# Design review: a nanobody against a Holdemania glucosaminidase domain-containing protein

The starting design was a nanobody (VHH) modelled with all three CDR loops and part of its framework against a glucosaminidase domain-containing protein from Holdemania. Every structure and change in binding described here was computed, and none was measured.

Target sequence, possibly a single domain of the protein: MALLELAEEYSISPIYAVAVFVLESGWGSSSAWLAKHNPAGIRCGDRYCTYSTATDGLRRMFEIMADYYGNGLTTVAQQRSLWSEAEDTDLIVQLMEQLAEEKETWN

Starting nanobody: QLQLVESGGGLVQAGGSMRLSCAASGSIVVDIMGWHRQAPGKQRELVAAILGLFTHYDDSVKGRFTISRDNTKNTVYLQMNSLKVEDTAVYYCARVAYLMTDVETYWGQGTQVTVSS

Folding the sequences together gives this model.
Amino acid sequence: MALLELAEEYSISPIYAVAVFVLESGWGSSSAWLAKHNPAGIRCGDRYCTYSTATDGLRRMFEIMADYYGNGLTTVAQQRSLWSEAEDTDLIVQLMEQLAEEKETWN
Amino acid sequence: QLQLVESGGGLVQAGGSMRLSCAASGSIVVDIMGWHRQAPGKQRELVAAILGLFTHYDDSVKGRFTISRDNTKNTVYLQMNSLKVEDTAVYYCARVAYLMTDVETYWGQGTQVTVSS
Repeated sequence: MALLELAEEYSISPIYAVAVFVLESGWGSSSAWLAKHNPAGIRCGDRYCTYSTATDGLRRMFEIMADYYGNGLTTVAQQRSLWSEAEDTDLIVQLMEQLAEEKETWN
Repeated sequence: QLQLVESGGGLVQAGGSMRLSCAASGSIVVDIMGWHRQAPGKQRELVAAILGLFTHYDDSVKGRFTISRDNTKNTVYLQMNSLKVEDTAVYYCARVAYLMTDVETYWGQGTQVTVSS
């Protein structure tokens, strides 16, 4: 389970990580995700970065989240304010609450 | 094996209603499920998505389309009301299995929806 294994590796909440994946990949619909394995829409110059595997792109997403934690941004609001220009903290918290209720079906 | 089979498409007059179904070969409880559409000469676009009880809609279909699921049948539905000629497209079911060993997107073969004026 690459996403859950990466969450453990980087000491990041799996619920938060799934919520970030959902929002950043546009519910799995973004061209960066579908064509380039780039769920976070990370830029390489003027275009989106391309990763060889979904796990490689997910690792880069986790590196960004871990860097925010390492710089003292330890709350959802702090990280989303820096990452997301759309101020989506209320939306991601609602999504995380739903995922937490369903976590027992993971595994 | 992750298979998706769409059904329910066809011809309908503008203003009419239609319900699409997408049967999955396994549990969809933890997956992002979605409907996408591709009109002739256009790129495939997201129409609606569901994860748990949380739903998301493209602005062009809000208030007219409803995504839902029946976990006991591993089936996702798209109820389409107040159909417009602009809704004419091939509709694809998508499954994003983000808890699998490799995160993968799976697509059905599509079902044609044609809205006549």

Residues are numbered sequentially along each chain, without an antibody numbering scheme. The binder's Ile32, Ala49, Leu51, Phe54 and His56 gathered around Trp27 in a target loop, while framework residues His36 and Leu46 met target Ser29. CDR2 also reached the target helix bearing Leu95, Gln98 and Leu99. CDR3 covered the target's N-terminus along with its Val18, Phe21, Trp33 and Leu34.

## 1. Met100Pro

Met100 in CDR3 only grazed target Met1 and Ala2. The binder with Met100Pro was predicted to underperform the parent sequence, at this point the starting design. Proline brushed only Met1, and binder Tyr98 lost its contact with target Phe21. With so little direct contact at stake, the cost may have come from proline restricting the loop's backbone.

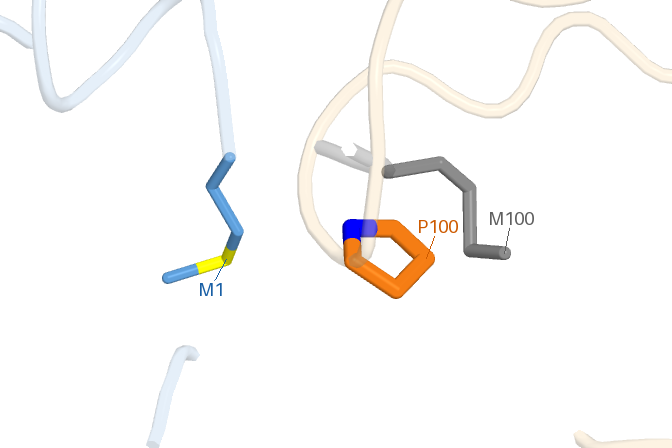
Met100Pro beside target Met1, with the old side chain in gray, the new one in orange and the target in blue. The close-ups each come from a single predicted structure, whose polar contacts are dashed; the description keeps to bonds found in a majority of the models.

## 2. Gly52Ile/Leu53Arg

In CDR2, Gly52 made marginal contact with target Gln98 and Glu102, and Leu53 rested on Gln98. Against the parent sequence, Gly52Ile/Leu53Arg was predicted to bind better, and both mutations were carried forward.

Ile52 lay against target Gln98, Leu99 and Glu102. Arg53 stayed on Gln98, adding a backbone hydrogen bond to it and a salt bridge to target Glu101. Elsewhere, binder Leu51 reached target Leu95 and binder Glu104 hydrogen-bonded to target His37, while binder Val30 left target Thr105. Covering more helix and pairing with its negative charge could both have helped, but their effects were not separated.

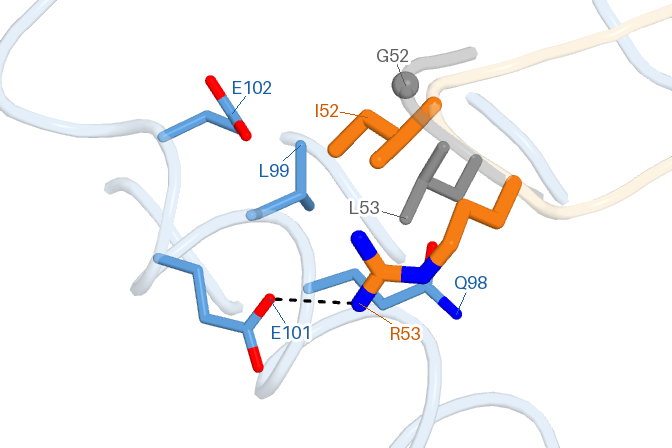
Gly52Ile/Leu53Arg with target Gln98, Leu99, Glu101 and Glu102.

## 3. Ile52Leu/Leu99Met

Binder Ile52 contacted target Gln98, Leu99 and Glu102, while the binder's own Leu99, in CDR3, met target Leu4 and Trp106. The Ile52Leu/Leu99Met variant's predicted affinity fell below that of the parent sequence. Both replacements kept the same partners, but binder Leu51 lost target Leu95 and binder Tyr98 lost target Phe21. Altered side-chain shape may have disturbed neighbouring packing, though neither mutation could be blamed alone.

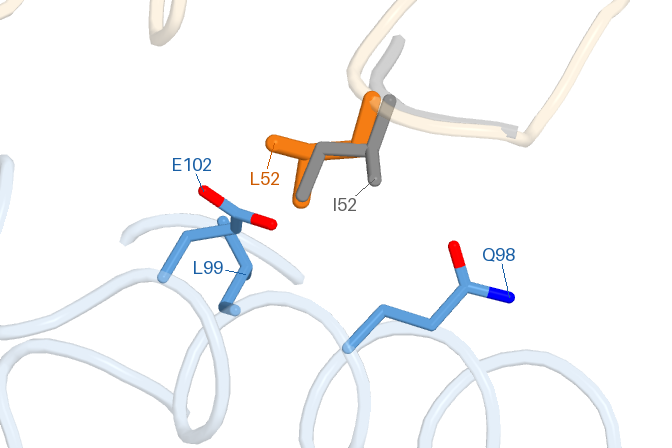
Ile52Leu with target Gln98, Leu99 and Glu102.

## 4. Val103Asn

Val103 in CDR3 sat against target Trp33 and Leu58. The binder with Val103Asn was predicted to bind more weakly than the parent sequence. Asparagine hydrogen-bonded to target Thr55 and the Met1 backbone and touched Ala2 and Leu58, but left Trp33. CDR2 contacts also shifted, with Leu51 losing target Val22 and Leu95. The new hydrogen bonds probably did not repay the cost of placing a polar amide on a hydrophobic patch.

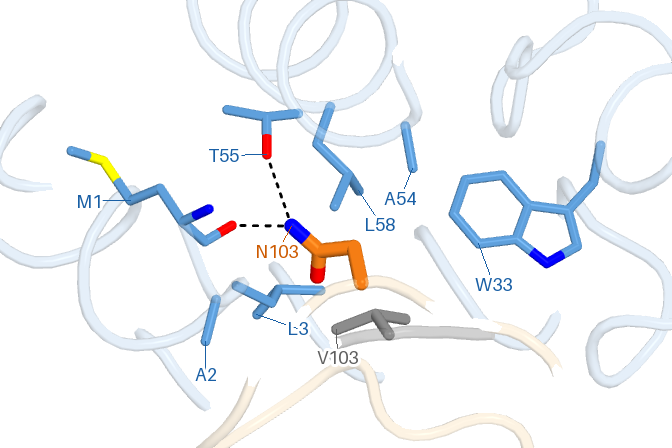
Val103Asn among target Met1, Ala2, Trp33, Thr55 and Leu58.

## 5. Ile52Met/Leu99Trp

Binder Ile52 lay on target Gln98, Leu99 and Glu102, and binder Leu99 on target Leu4 and Trp106. The computed comparison put Ile52Met/Leu99Trp about level with the parent sequence, which was retained.

Met52 touched target Glu102 and Trp106. Trp99 kept the leucine's partners, added target Pro14 and Val18, and hydrogen-bonded to the backbones of Leu4 and Trp106. These gains may have been offset in CDR2, where Leu51 lost target Val22 and Leu95, despite gaining target Leu99, and Arg53 lost its backbone hydrogen bond.

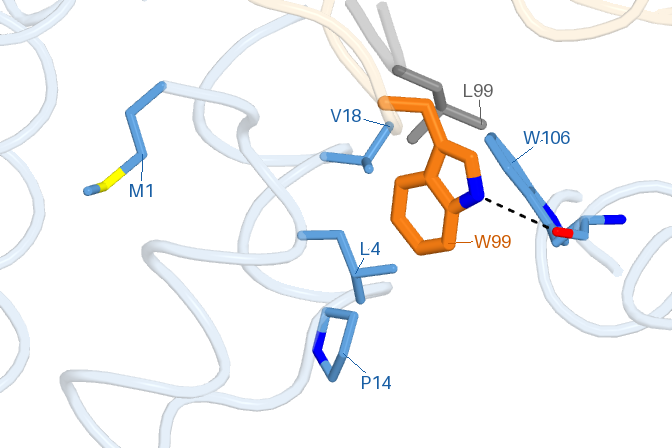
Leu99Trp with target Leu4, Pro14, Val18 and Trp106.

## 6. Phe54Val

Phe54 in CDR2 spanned target Trp27, Leu91, Gln94, Leu95 and Gln98. The Phe54Val variant's predicted affinity rose above that of the parent sequence, and the mutation was kept. Valine retained all those partners except Leu91. Binder Leu51 exchanged target Val22 for target Leu99, binder Thr105 hydrogen-bonded to the target's Gly28 backbone, and binder Tyr98 lost target Phe21. A compact side chain may have let CDR2 settle more comfortably between the Trp27 loop and the helix.

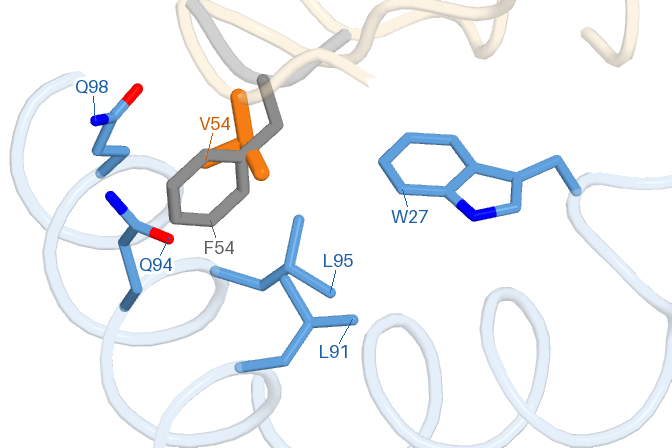
Phe54Val with target Trp27, Leu91, Gln94, Leu95 and Gln98.

## 7. Tyr98Phe

Tyr98 in CDR3 now touched target Leu3 and Val18. The binder with Tyr98Phe was predicted to outbind the parent sequence and replaced it. Phenylalanine lay against target Val18 and Phe21. Binder Val30 gained target Leu99, and binder Thr101 formed a backbone hydrogen bond with target Ala2, although the bond to target Gly28 disappeared. Removing the hydroxyl probably suited the ring to these nonpolar surroundings.

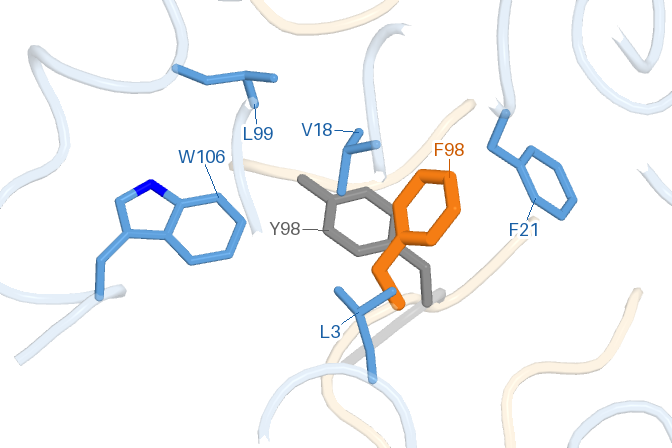
Tyr98Phe with target Leu3, Val18, Phe21, Leu99 and Trp106.

## 8. Met100Leu/Thr101Phe

Binder Met100 skimmed target Met1 and Ala2, and binder Thr101 paired with Ala2 backbone to backbone. Relative to the parent sequence, Met100Leu/Thr101Phe was predicted to be about equivalent and was not adopted. Phe101 preserved the bond to Ala2, and Leu100 added a backbone bond to Met1. This stretch seemed to work through its main chain, which would explain its tolerance of these side chains.

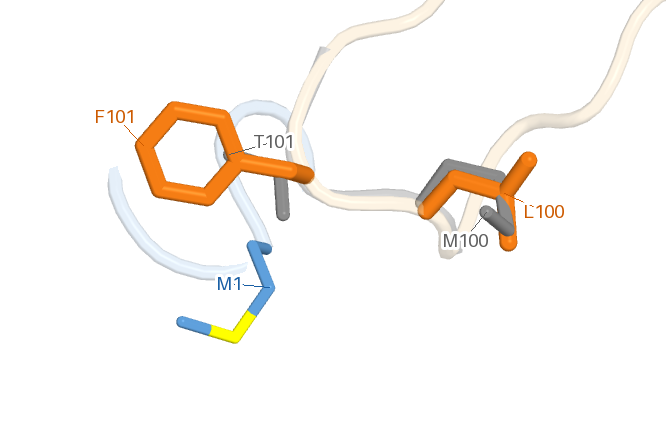
Met100Leu/Thr101Phe beside target Met1.

## 9. Ile52Val/Met100Leu

Binder Ile52 rested on target Gln98 and Leu99, while binder Met100 hardly reached target Met1 and Ala2. The Ile52Val/Met100Leu variant's modelled affinity stayed about level, so the parent sequence stood. Both positions kept their contacts. Valine shares isoleucine's branching near the backbone and apparently covered the helix adequately.

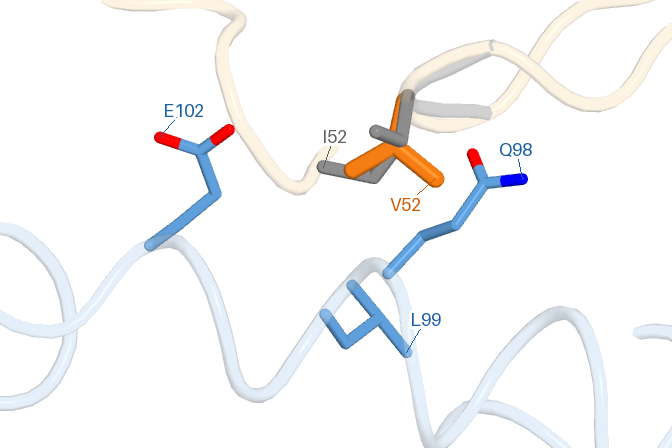
Ile52Val with target Gln98, Leu99 and Glu102.

## 10. Thr105Leu

The binder's Thr105, in CDR3, hydrogen-bonded to target Trp33 and leaned on target Leu34. The binder with Thr105Leu was predicted to underperform the parent sequence by a wide margin. Leucine still touched Leu34 but could not supply the hydrogen bond. Some contacts formed elsewhere, but binder Val29, Val30 and Leu51 lost target Glu102, Leu99 and Leu95, respectively. Replacing a small hydroxyl-bearing residue with a larger hydrocarbon may have shifted the whole interface.

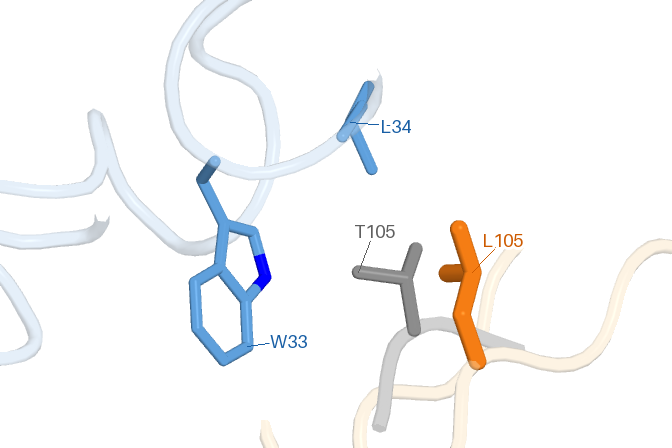
Thr105Leu with target Trp33 and Leu34.

## 11. Leu51Gly

Leu51 in CDR2 nestled against target Leu95 and Leu99. Set against the parent sequence, Leu51Gly was predicted to bind far worse. The complex could not be modelled reliably, so no new contacts could be assigned. Glycine probably removed a central hydrophobic anchor and may also have loosened the loop.

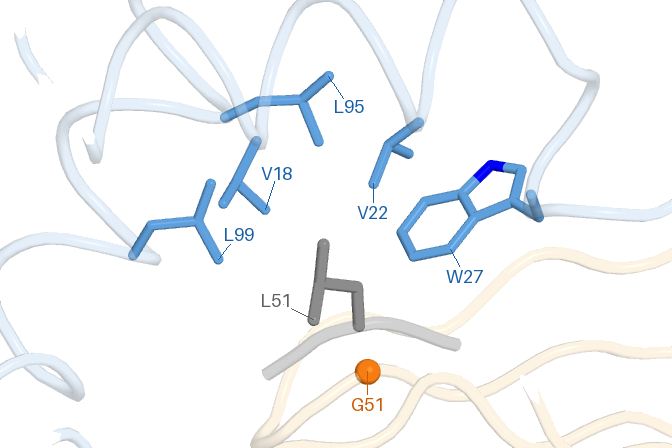
The Leu51Gly site with target Val18, Val22, Trp27, Leu95 and Leu99.

## 12. Val29Lys/Val30Ile

In CDR1, Val29 touched target Glu102, and Val30 met target Leu99, Glu102, Thr105 and Trp106. The Val29Lys/Val30Ile variant's predicted affinity remained close to that of the parent sequence, and neither mutation was kept. Ile30 preserved the valine's contacts, while Lys29 only grazed target Glu102 and Thr105 and formed no salt bridge. The lysine probably stayed largely in solvent, where its charge would add little.

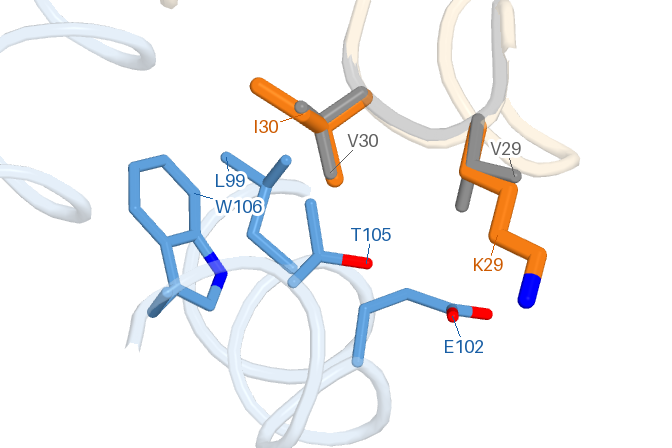
Val29Lys/Val30Ile with target Leu99, Glu102, Thr105 and Trp106.

## 13. His56Lys

His56 in CDR2 lay against target Trp27. The binder with His56Lys was predicted to roughly match the parent sequence, which stayed in place. Lysine also contacted Trp27, suggesting that its long side chain could cover the indole about as well as histidine did.

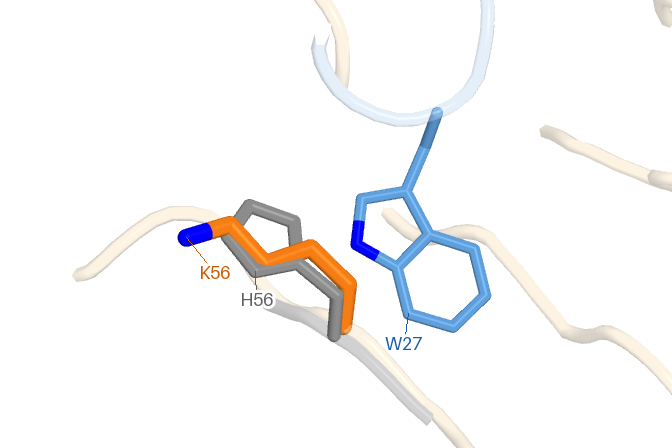
His56Lys beside target Trp27.

## 14. Arg53His

Binder Arg53 formed a salt bridge with target Glu101 and held target Gln98 through packing and a backbone hydrogen bond. Compared with the parent sequence, Arg53His was computed to bind about equally and was not carried forward. Histidine kept both interactions with Gln98 but lost the salt bridge, implying that the charge pair contributed little.

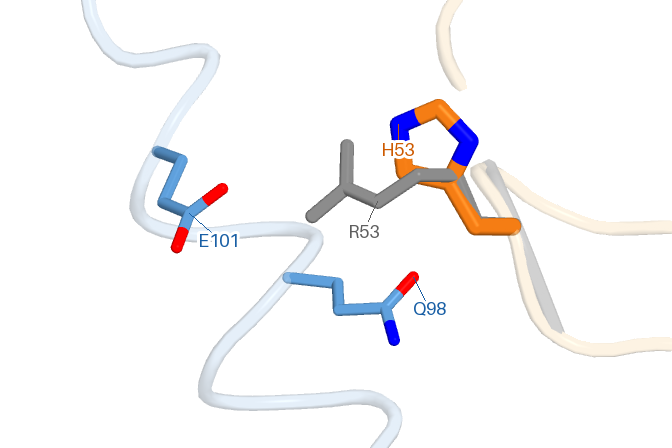
Arg53His with target Gln98 and Glu101.

## 15. Phe98Tyr/Met100Lys

Binder Phe98 sat on target Val18 and Phe21, and binder Met100 lightly touched target Met1 and Ala2. The Phe98Tyr/Met100Lys variant's predicted affinity sank below that of the parent sequence. Tyr98 kept only Val18, and Lys100 brushed target Trp106 and Asn107. The hydrogen bonds from CDR3 to target Ala2 and Trp33 were lost. A penalty for restoring the hydroxyl would agree with variant 7, although the lysine may have contributed.

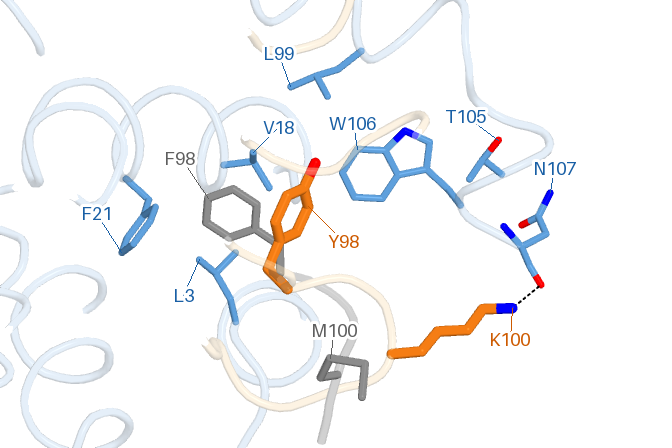
Phe98Tyr/Met100Lys with target Val18, Phe21, Trp106 and Asn107.

## 16. Met100Trp

Binder Met100 still made only glancing contact with target Met1 and Ala2. The binder with Met100Trp was predicted to fall far short of the parent sequence. Tryptophan pressed against target Leu4 and Trp106 and hydrogen-bonded to the Trp106 backbone. CDR2 gained contacts too, but in CDR1, Val29, Val30 and Ile32 lost target Glu102, Leu99 and Val22, respectively. Accommodating the large ring may have pulled CDR1 out of position.

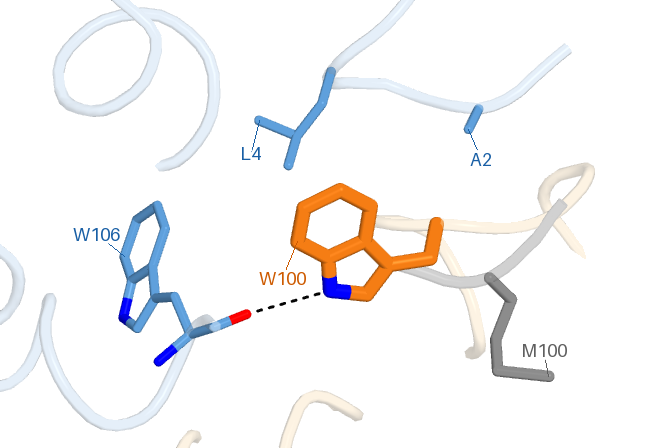
Met100Trp with target Ala2, Leu4 and Trp106.

## The resulting design and what the target favors

The best design was variant 7, carrying Gly52Ile/Leu53Arg/Phe54Val/Tyr98Phe. It was predicted to bind far better than the starting nanobody, and its interface was modelled with confidence.

Final nanobody: QLQLVESGGGLVQAGGSMRLSCAASGSIVVDIMGWHRQAPGKQRELVAAILIRVTHYDDSVKGRFTISRDNTKNTVYLQMNSLKVEDTAVYYCARVAFLMTDVETYWGQGTQVTVSS

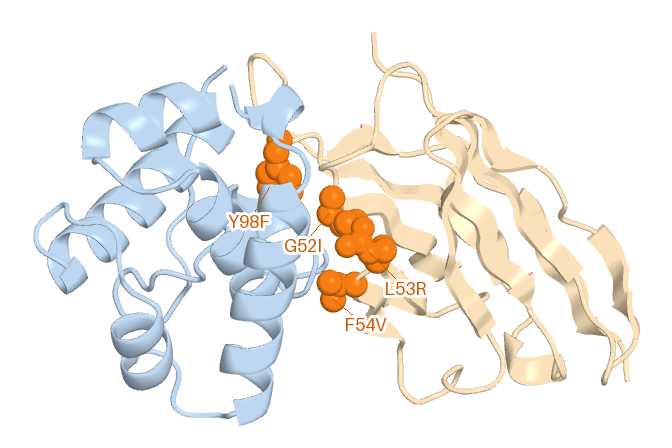
The final complex, with the target in pale blue, the binder in pale orange and the side chains that differ from the start as orange spheres.

The predictions favored closely fitted hydrophobic side chains. In CDR2, that meant leucine at 51 against target Leu95 and Leu99, isoleucine or valine at 52 along the same helix, and a compact valine at 54 beside target Trp27. In CDR3, they favored phenylalanine at 98 against target Val18 and Phe21, nonpolar valine at 103 against target Trp33 and Leu58, and threonine at 105 to hydrogen-bond with Trp33.

Binder positions 53 and 56 tolerated the substitutions tried, as did 29, 30 and 101 in paired mutations, and charge near the target's glutamates offered no clear predicted advantage. Binder position 100 accepted methionine or leucine. The changes to avoid on the binder were glycine at 51, leucine at 105 and tryptophan at 100 above all, followed by proline at 100 and added polarity at 98 or 103. Extra contacts at one position did not improve predicted binding unless the rest of the interface remained well seated.